Target, a YCII-related domain-containing protein from Burkholderiaceae: MHIIVYCLDHPETAERRRTHFAAHKARLQASPLRALIAGPLTEPDGTTSGSFFLYESEDIETVRHFVLDDPFNTAGIWKTVDIRHFENRVNSH

Starting nanobody (VHH): QVQLVESGGALVQPGGSLRLSCAASGFTDGFNAMRWYRQAPGKEREWVAYINLDTGGTSYEDSVKGRFTISRDDARNTVYLQMNSLKPEDTAVYYCAKLVLVSRGLWGNSWGQGTQVTVSS

Modelled complex:
């Protein structure tokens, strides 16, 4: 099944995001969880405002524990984290 | 609903020590972690320390490593921040925060009211 994760940054956290990016990336790469899509949310002026993930997982609770312990969350970069079941109906390649 | 009450903020001299307390009451929903933040005048709140109350795992902002220690007393439902070797740069309002389920699938911080720490000679 698919699970989306939608994260909004606190204002003025760009430097903190840069500081913790290496740990964030390494943790994602070492995880057995399959992140099908992952990346920053961007604003029209090119700034980062959050993060978005699409996971393939059998268990939303596993994704929840993984995401809420992310360096971006523990270091107070993310203001909110929204974690939802997602049904993938359309795939355009 | 979660209520958080910080205490222990004071005026201290540089090099001094102080212990902050954060008493928690109310519900926890599926993920149990607490943080300390601080906010100097005219600045955004910045993260200081984190504890996962299920695993005991901790982490610290670089400028406080080795000086500050986050700990817990499960019997009193309280989290502490022990602050040693205090510097004028540590002057701020200190907040505890708990990660809570705000609405369906949405996780965010519940904040305490803050406690003032002033480090001045």

The target site has a helical part, including Arg64, His65, Leu68, Asp69, Asn73 and Thr74, and a strand running from Lys79 to Arg84. Nearby target residues such as Glu12 and Arg16 face the nanobody framework. Numbering is sequential along each chain and follows no antibody scheme.

All structures and binding outcomes here are computed predictions, not measurements. Each trial modifies the parent sequence, the best design up to that point, and is compared with it.

Problem: Trial 1 combines Y50F/L106Y, in CDR2 and CDR3. What happens to predicted binding?

Solution: Predicted binding is weaker. In the parent sequence, binder Tyr50 hydrogen-bonds to target Asp69 and rests against Thr74, while binder Leu106 lies across target Thr80 and Asp82. The variant cannot be placed reliably. The missing hydroxyl at 50, the bulkier ring at 106 or both could be responsible.

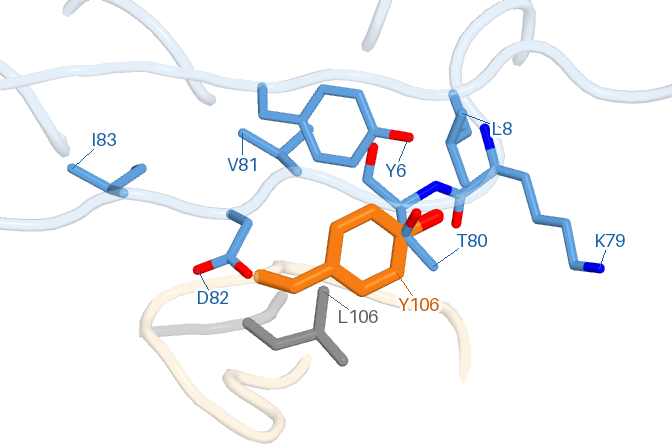
L106Y overlaid on the parent's pose near target Thr80 and Asp82, with the old side chain gray, the new one orange and target residues blue. These views use one predicted model apiece and draw its polar contacts as dashes; some don't hold up in repeat predictions, and the text doesn't count them.

Problem: Trial 2 makes F31P in CDR1. How does it compare?

Solution: It is predicted to bind worse. Binder Phe31 covers target His65, Leu68 and Asp69, and with proline no dependable binding arrangement emerges. Proline probably cannot span that helical surface, and it may also distort the loop.

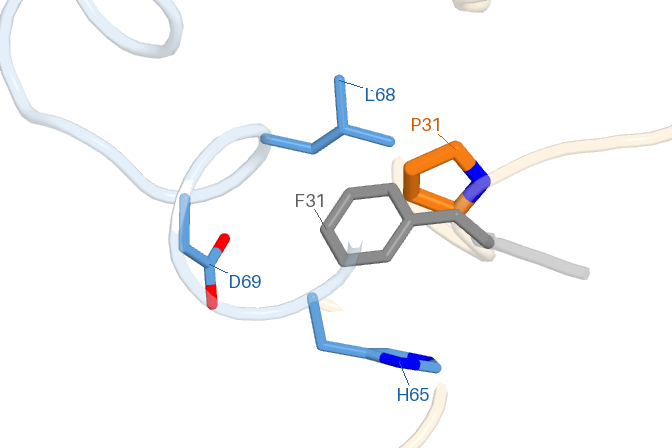
F31P overlaid on the parent's pose beside target His65, Leu68 and Asp69.

Problem: What follows from N52E, in CDR2, in trial 3?

Solution: Predicted binding weakens. Binder Asn52 donates a hydrogen bond to target Asp69. The variant's placement is uncertain, but glutamate would replace that donor with a negative charge, which the aspartate is likely to repel.

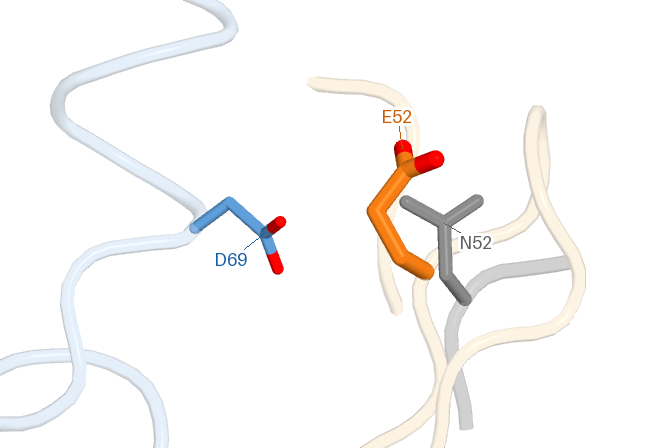
N52E beside target Asp69.

Problem: Trial 4 combines R35Y/N52K, in CDR1 and CDR2. How does the pair fare?

Solution: Predicted binding is stronger, and both substitutions enter the parent sequence. Binder Tyr35 keeps arginine's hydrogen bond to the backbone of target Asn73 and adds contact with Thr74. Binder Lys52 forms a salt bridge with target Asp69 in place of a hydrogen bond.

Elsewhere, binder Glu44 gains contact with target Pro11, binder Gly30 and Phe31 let go of target His65, and binder Trp47 loses its hydrogen bond to the backbone of target Thr74. This trial alone cannot divide the credit between the substitutions.

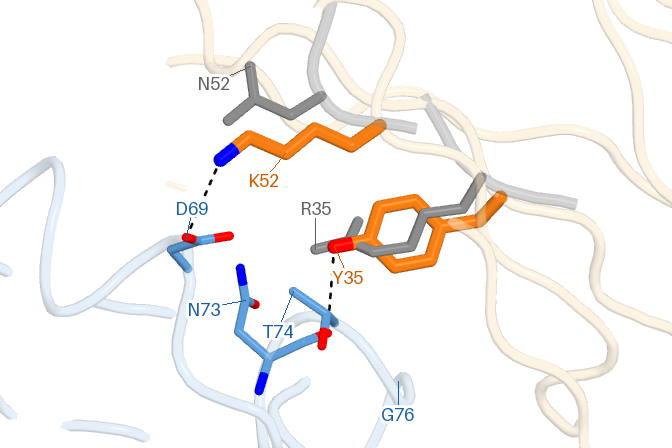
R35Y/N52K with target Asp69, Asn73, Thr74 and Gly76.

Problem: Trial 5 makes Y35R in CDR1, keeping binder Lys52. What is the effect?

Solution: The variant is predicted to bind far worse. Binder Tyr35 engages target Asn73 and Thr74, whereas the arginine version finds no convincing fit. This isolates tyrosine as important when Lys52 is present, perhaps because its rigid ring both positions a hydrogen bond and covers the threonine.

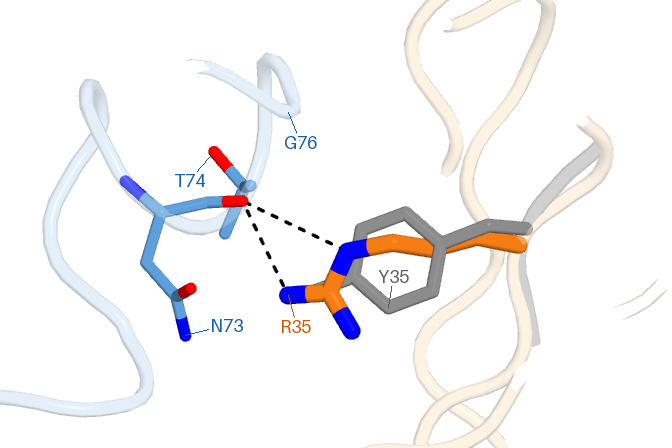
Y35R near target Asn73, Thr74 and Gly76.

Problem: How does W107T, in CDR3, perform in trial 6?

Solution: Predicted binding is much weaker. Binder Trp107 nestles against target Arg64, Leu68 and Val81, and its backbone hydrogen-bonds to that of Val81. The threonine variant has no reliable placement. Threonine could make the same backbone bond, so the missing indole ring is the likelier cause.

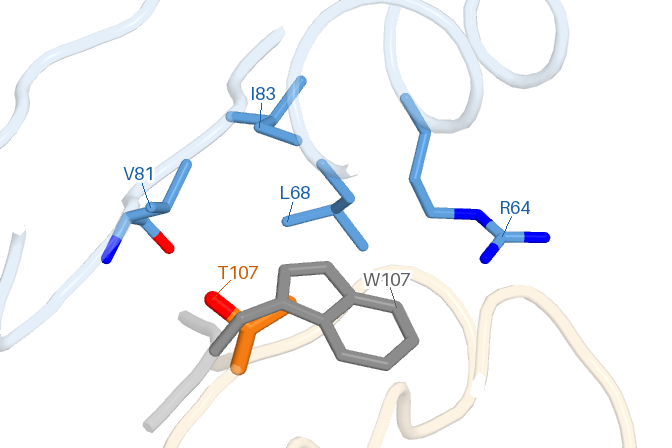
W107T overlaid on the parent's pose among target Arg64, Leu68, Val81 and Ile83.

Problem: Trial 7 introduces F31Y in CDR1. What changes?

Solution: The design is predicted to bind better, and Tyr31 is carried forward. The ring still touches target Leu68, and the residue now hydrogen-bonds to the Leu68 backbone and to Asp69. Binder Glu44 also gains contact with target Glu12. The hydroxyl appears to add polar bonds without sacrificing the ring's packing.

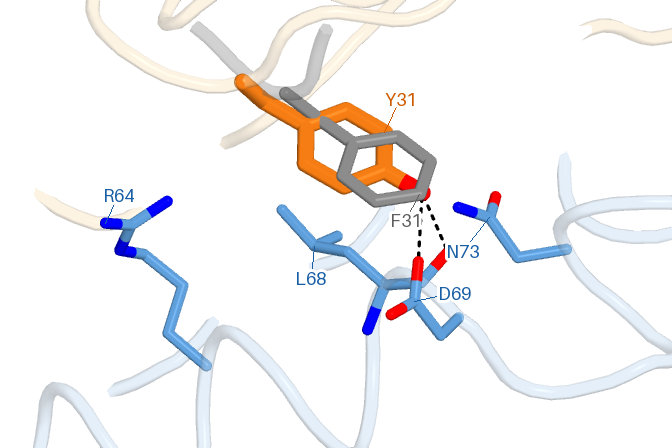
F31Y with target Arg64, Leu68, Asp69 and Asn73.

Problem: Trial 8 reverses a CDR3 charge with R104E. What is the outcome?

Solution: Predicted binding strengthens, so Glu104 joins the parent sequence. Both old and new residues make a backbone hydrogen bond to target Arg84, so direct contacts do not explain the gain. A negative side chain may be more compatible with that arginine at a distance.

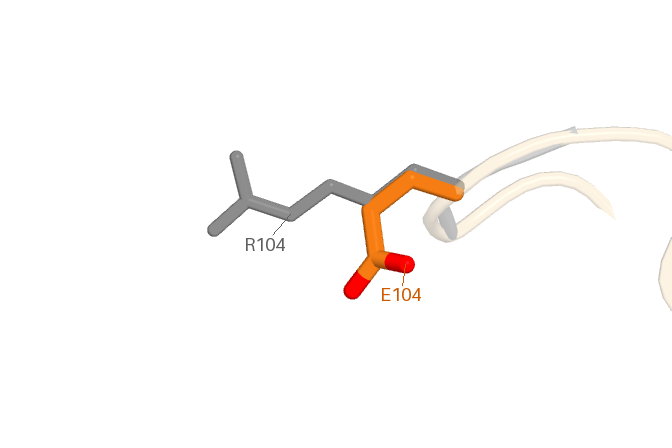
R104E, with no target residue close enough to be drawn.

Problem: Trial 9 makes Y35R with binder Tyr31 and Glu104 now present. How does it fare?

Solution: Predicted binding is far weaker. In this parent sequence, binder Tyr35 hydrogen-bonds to both the backbone and side chain of target Asn73 and leans on Thr74. Arginine again leaves the complex uncertain, suggesting that the later gains cannot stand in for this tyrosine.

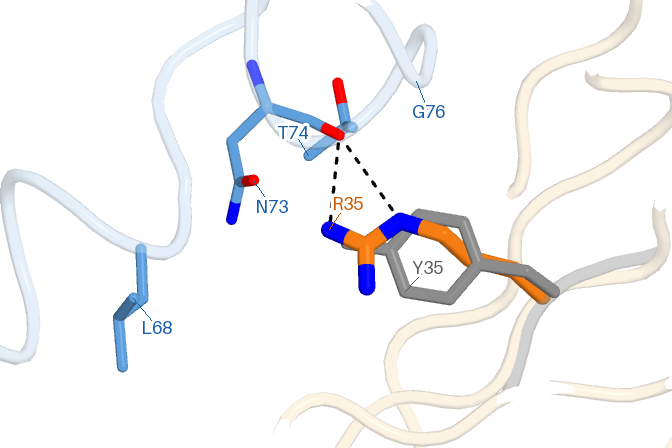
Y35R with target Leu68, Asn73, Thr74 and Gly76.

Problem: What does Y35E, at the same CDR1 position, do in trial 10?

Solution: It is predicted to bind much worse. No trustworthy arrangement replaces the tyrosine's contacts with target Asn73 and Thr74. Since both charges do poorly here, the position seems to prefer a neutral aromatic hydrogen-bond donor.

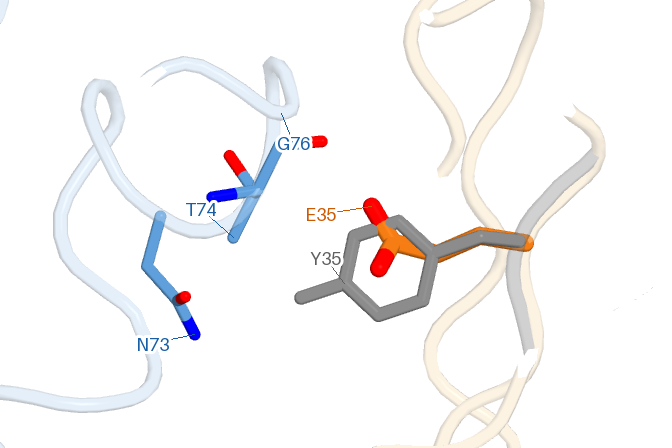
Y35E overlaid on the parent's pose near target Asn73, Thr74 and Gly76.

Problem: Trial 11 places L99W in CDR3. How does it compare?

Solution: Predicted binding is weaker. Binder Leu99 touches only target Leu68, while tryptophan instead reaches Asn73, Trp78, Lys79, Thr80 and Val81. Binder Tyr35 loses its hydrogen bond to the side chain of target Asn73. The large ring may crowd its neighbors, so touching more of the target need not mean a better fit.

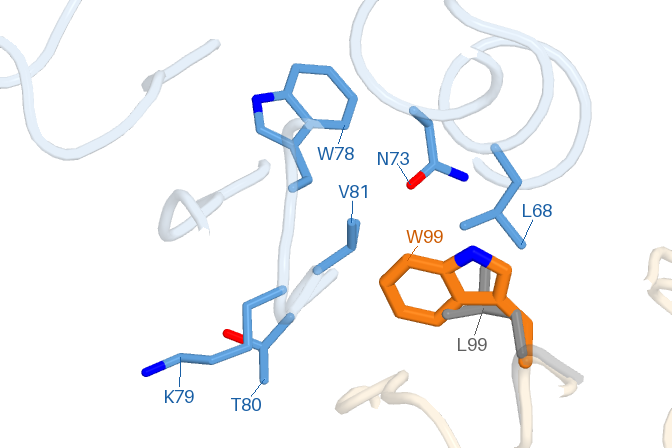
L99W among target Leu68, Asn73 and Trp78 through Val81.

Problem: What is the result of S59W, in CDR2, in trial 12?

Solution: The variant is predicted to bind far worse. Binder Ser59 only grazes target Thr74, and tryptophan makes no consistent contact with the target. The contacts do not account for so large a loss, though the ring might disturb nearby binder residues.

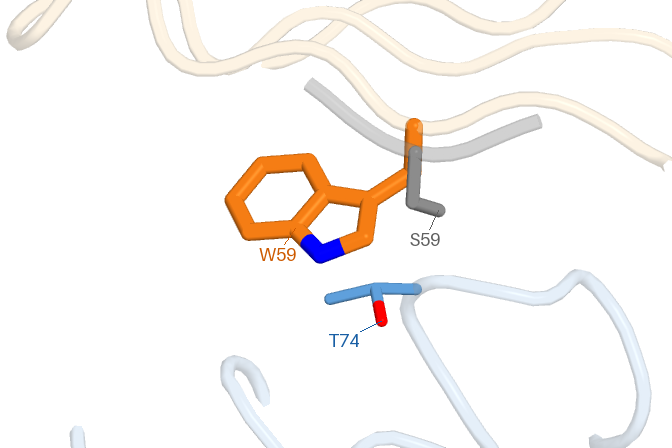
S59W near target Thr74.

Problem: Trial 13 makes Y31I in CDR1. What happens?

Solution: Predicted binding becomes much weaker. Binder Tyr31 lies against target Leu68 and hydrogen-bonds to its backbone and to Asp69, whereas the isoleucine variant cannot be positioned with confidence. A shorter side chain with neither ring nor hydroxyl probably cannot serve this partly polar patch.

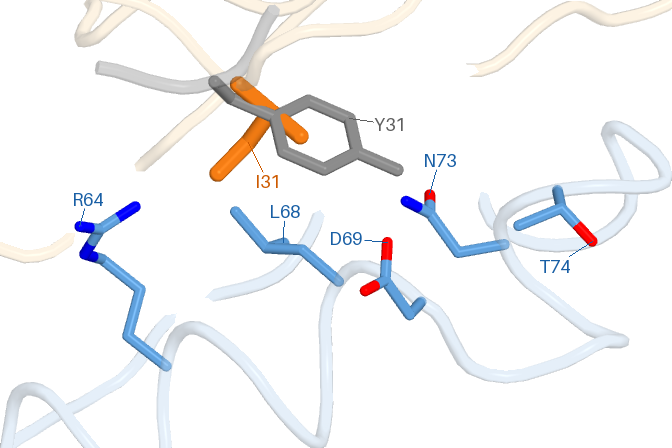
Y31I overlaid on the parent's pose near target Leu68, Asp69 and Asn73.

Problem: How does K52R, in CDR2, fare in trial 14?

Solution: It is predicted to bind far worse. Both lysine and arginine form a salt bridge with target Asp69, so the contacts leave the loss unexplained. Arginine's broad, flat tip may fit less easily, and positive charge alone appears insufficient.

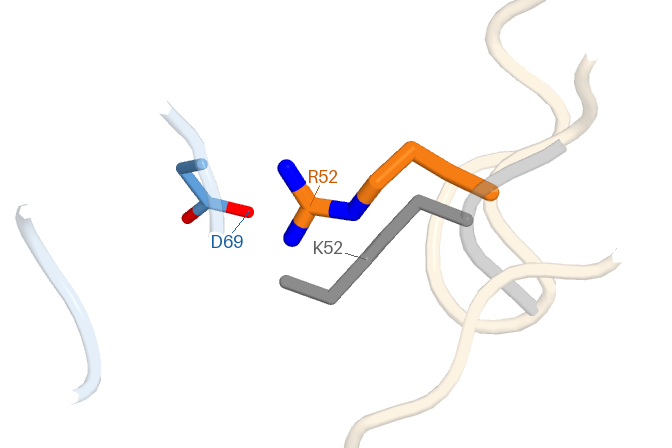
K52R beside target Asp69.

Problem: Trial 15 places L99T in CDR3. What is the effect?

Solution: Predicted binding is stronger, and Thr99 is kept. Threonine gives up leucine's contact with target Leu68 and makes no lasting target contact itself, but binder Tyr31 and Lys52 now press against target Asp69. A smaller residue may let these neighbors settle, consistent with the result for tryptophan. Binder Tyr35 loses its bond to the side chain of target Asn73 here too, so that loss alone is unlikely to explain trial 11.

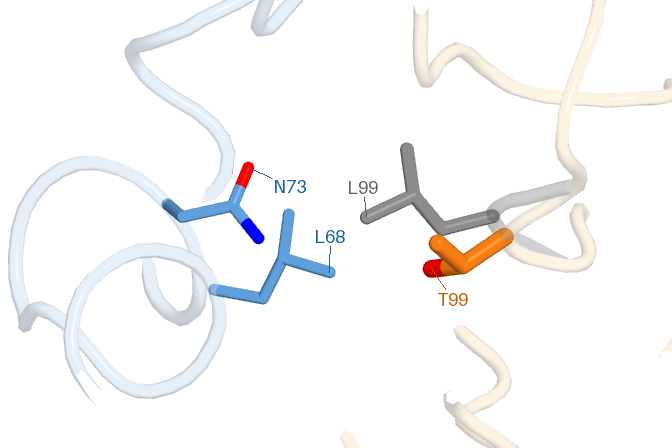
L99T near target Leu68 and Asn73.

Problem: What follows from W107L, in CDR3, in trial 16?

Solution: Predicted binding is far weaker. Binder Trp107 now spans target Arg64, Leu68, Val81 and Ile83 and retains its backbone bond to Val81. Leucine, like threonine, yields no well-defined complex. Hydrophobicity seems insufficient without a broad ring to bridge helix and strand.

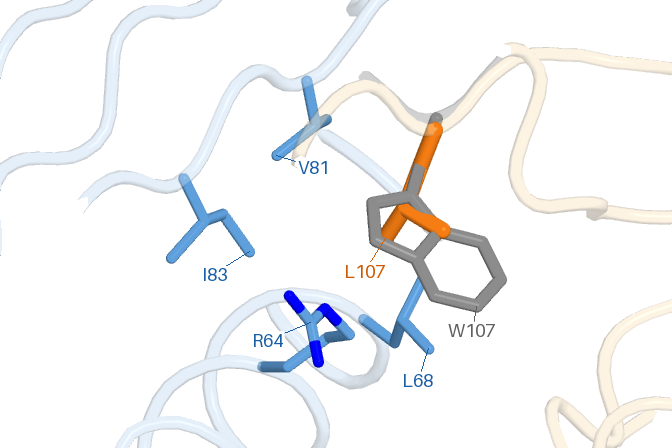
W107L overlaid on the parent's pose among target Arg64, Leu68, Val81 and Ile83.

The best design overall comes from trial 15 and carries F31Y/R35Y/N52K/L99T/R104E. It is predicted to bind far better than the start, with a confidently modelled interface.

Final sequence: QVQLVESGGALVQPGGSLRLSCAASGFTDGYNAMYWYRQAPGKEREWVAYIKLDTGGTSYEDSVKGRFTISRDDARNTVYLQMNSLKPEDTAVYYCAKTVLVSEGLWGNSWGQGTQVTVSS

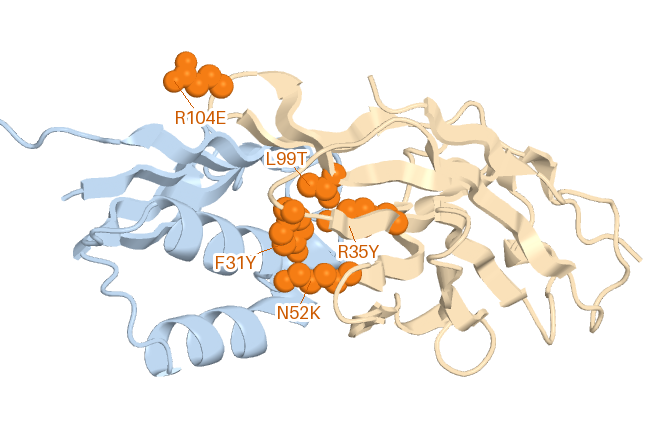
The whole final complex, with the target pale blue, the binder pale orange and side chains that differ from the start as orange spheres.

Against the helical part of this target, the predictions favor three binder side chains: tyrosine at 31 to cover target Leu68 and hydrogen-bond to Asp69, tyrosine at 35 to engage target Asn73 and Thr74, and lysine at 52 to pair with target Asp69. They also favor tryptophan at binder position 107, bridging helix and strand.

Along the target strand, binder residues 104, 105 and 107 make backbone hydrogen bonds to Arg84, Ile83 and Val81, respectively. Glutamate is preferred to arginine at binder position 104, and the small threonine to leucine or tryptophan at 99. Binder Trp47 and Tyr50 add packing around target Thr74, and binder Leu106 covers target Thr80 and Asp82, although none of these three is tested alone.

The predictions disfavor proline or isoleucine at binder position 31, arginine or glutamate at either 35 or 52, tryptophan at 59 or 99, threonine or leucine at 107, and the Y50F/L106Y pair.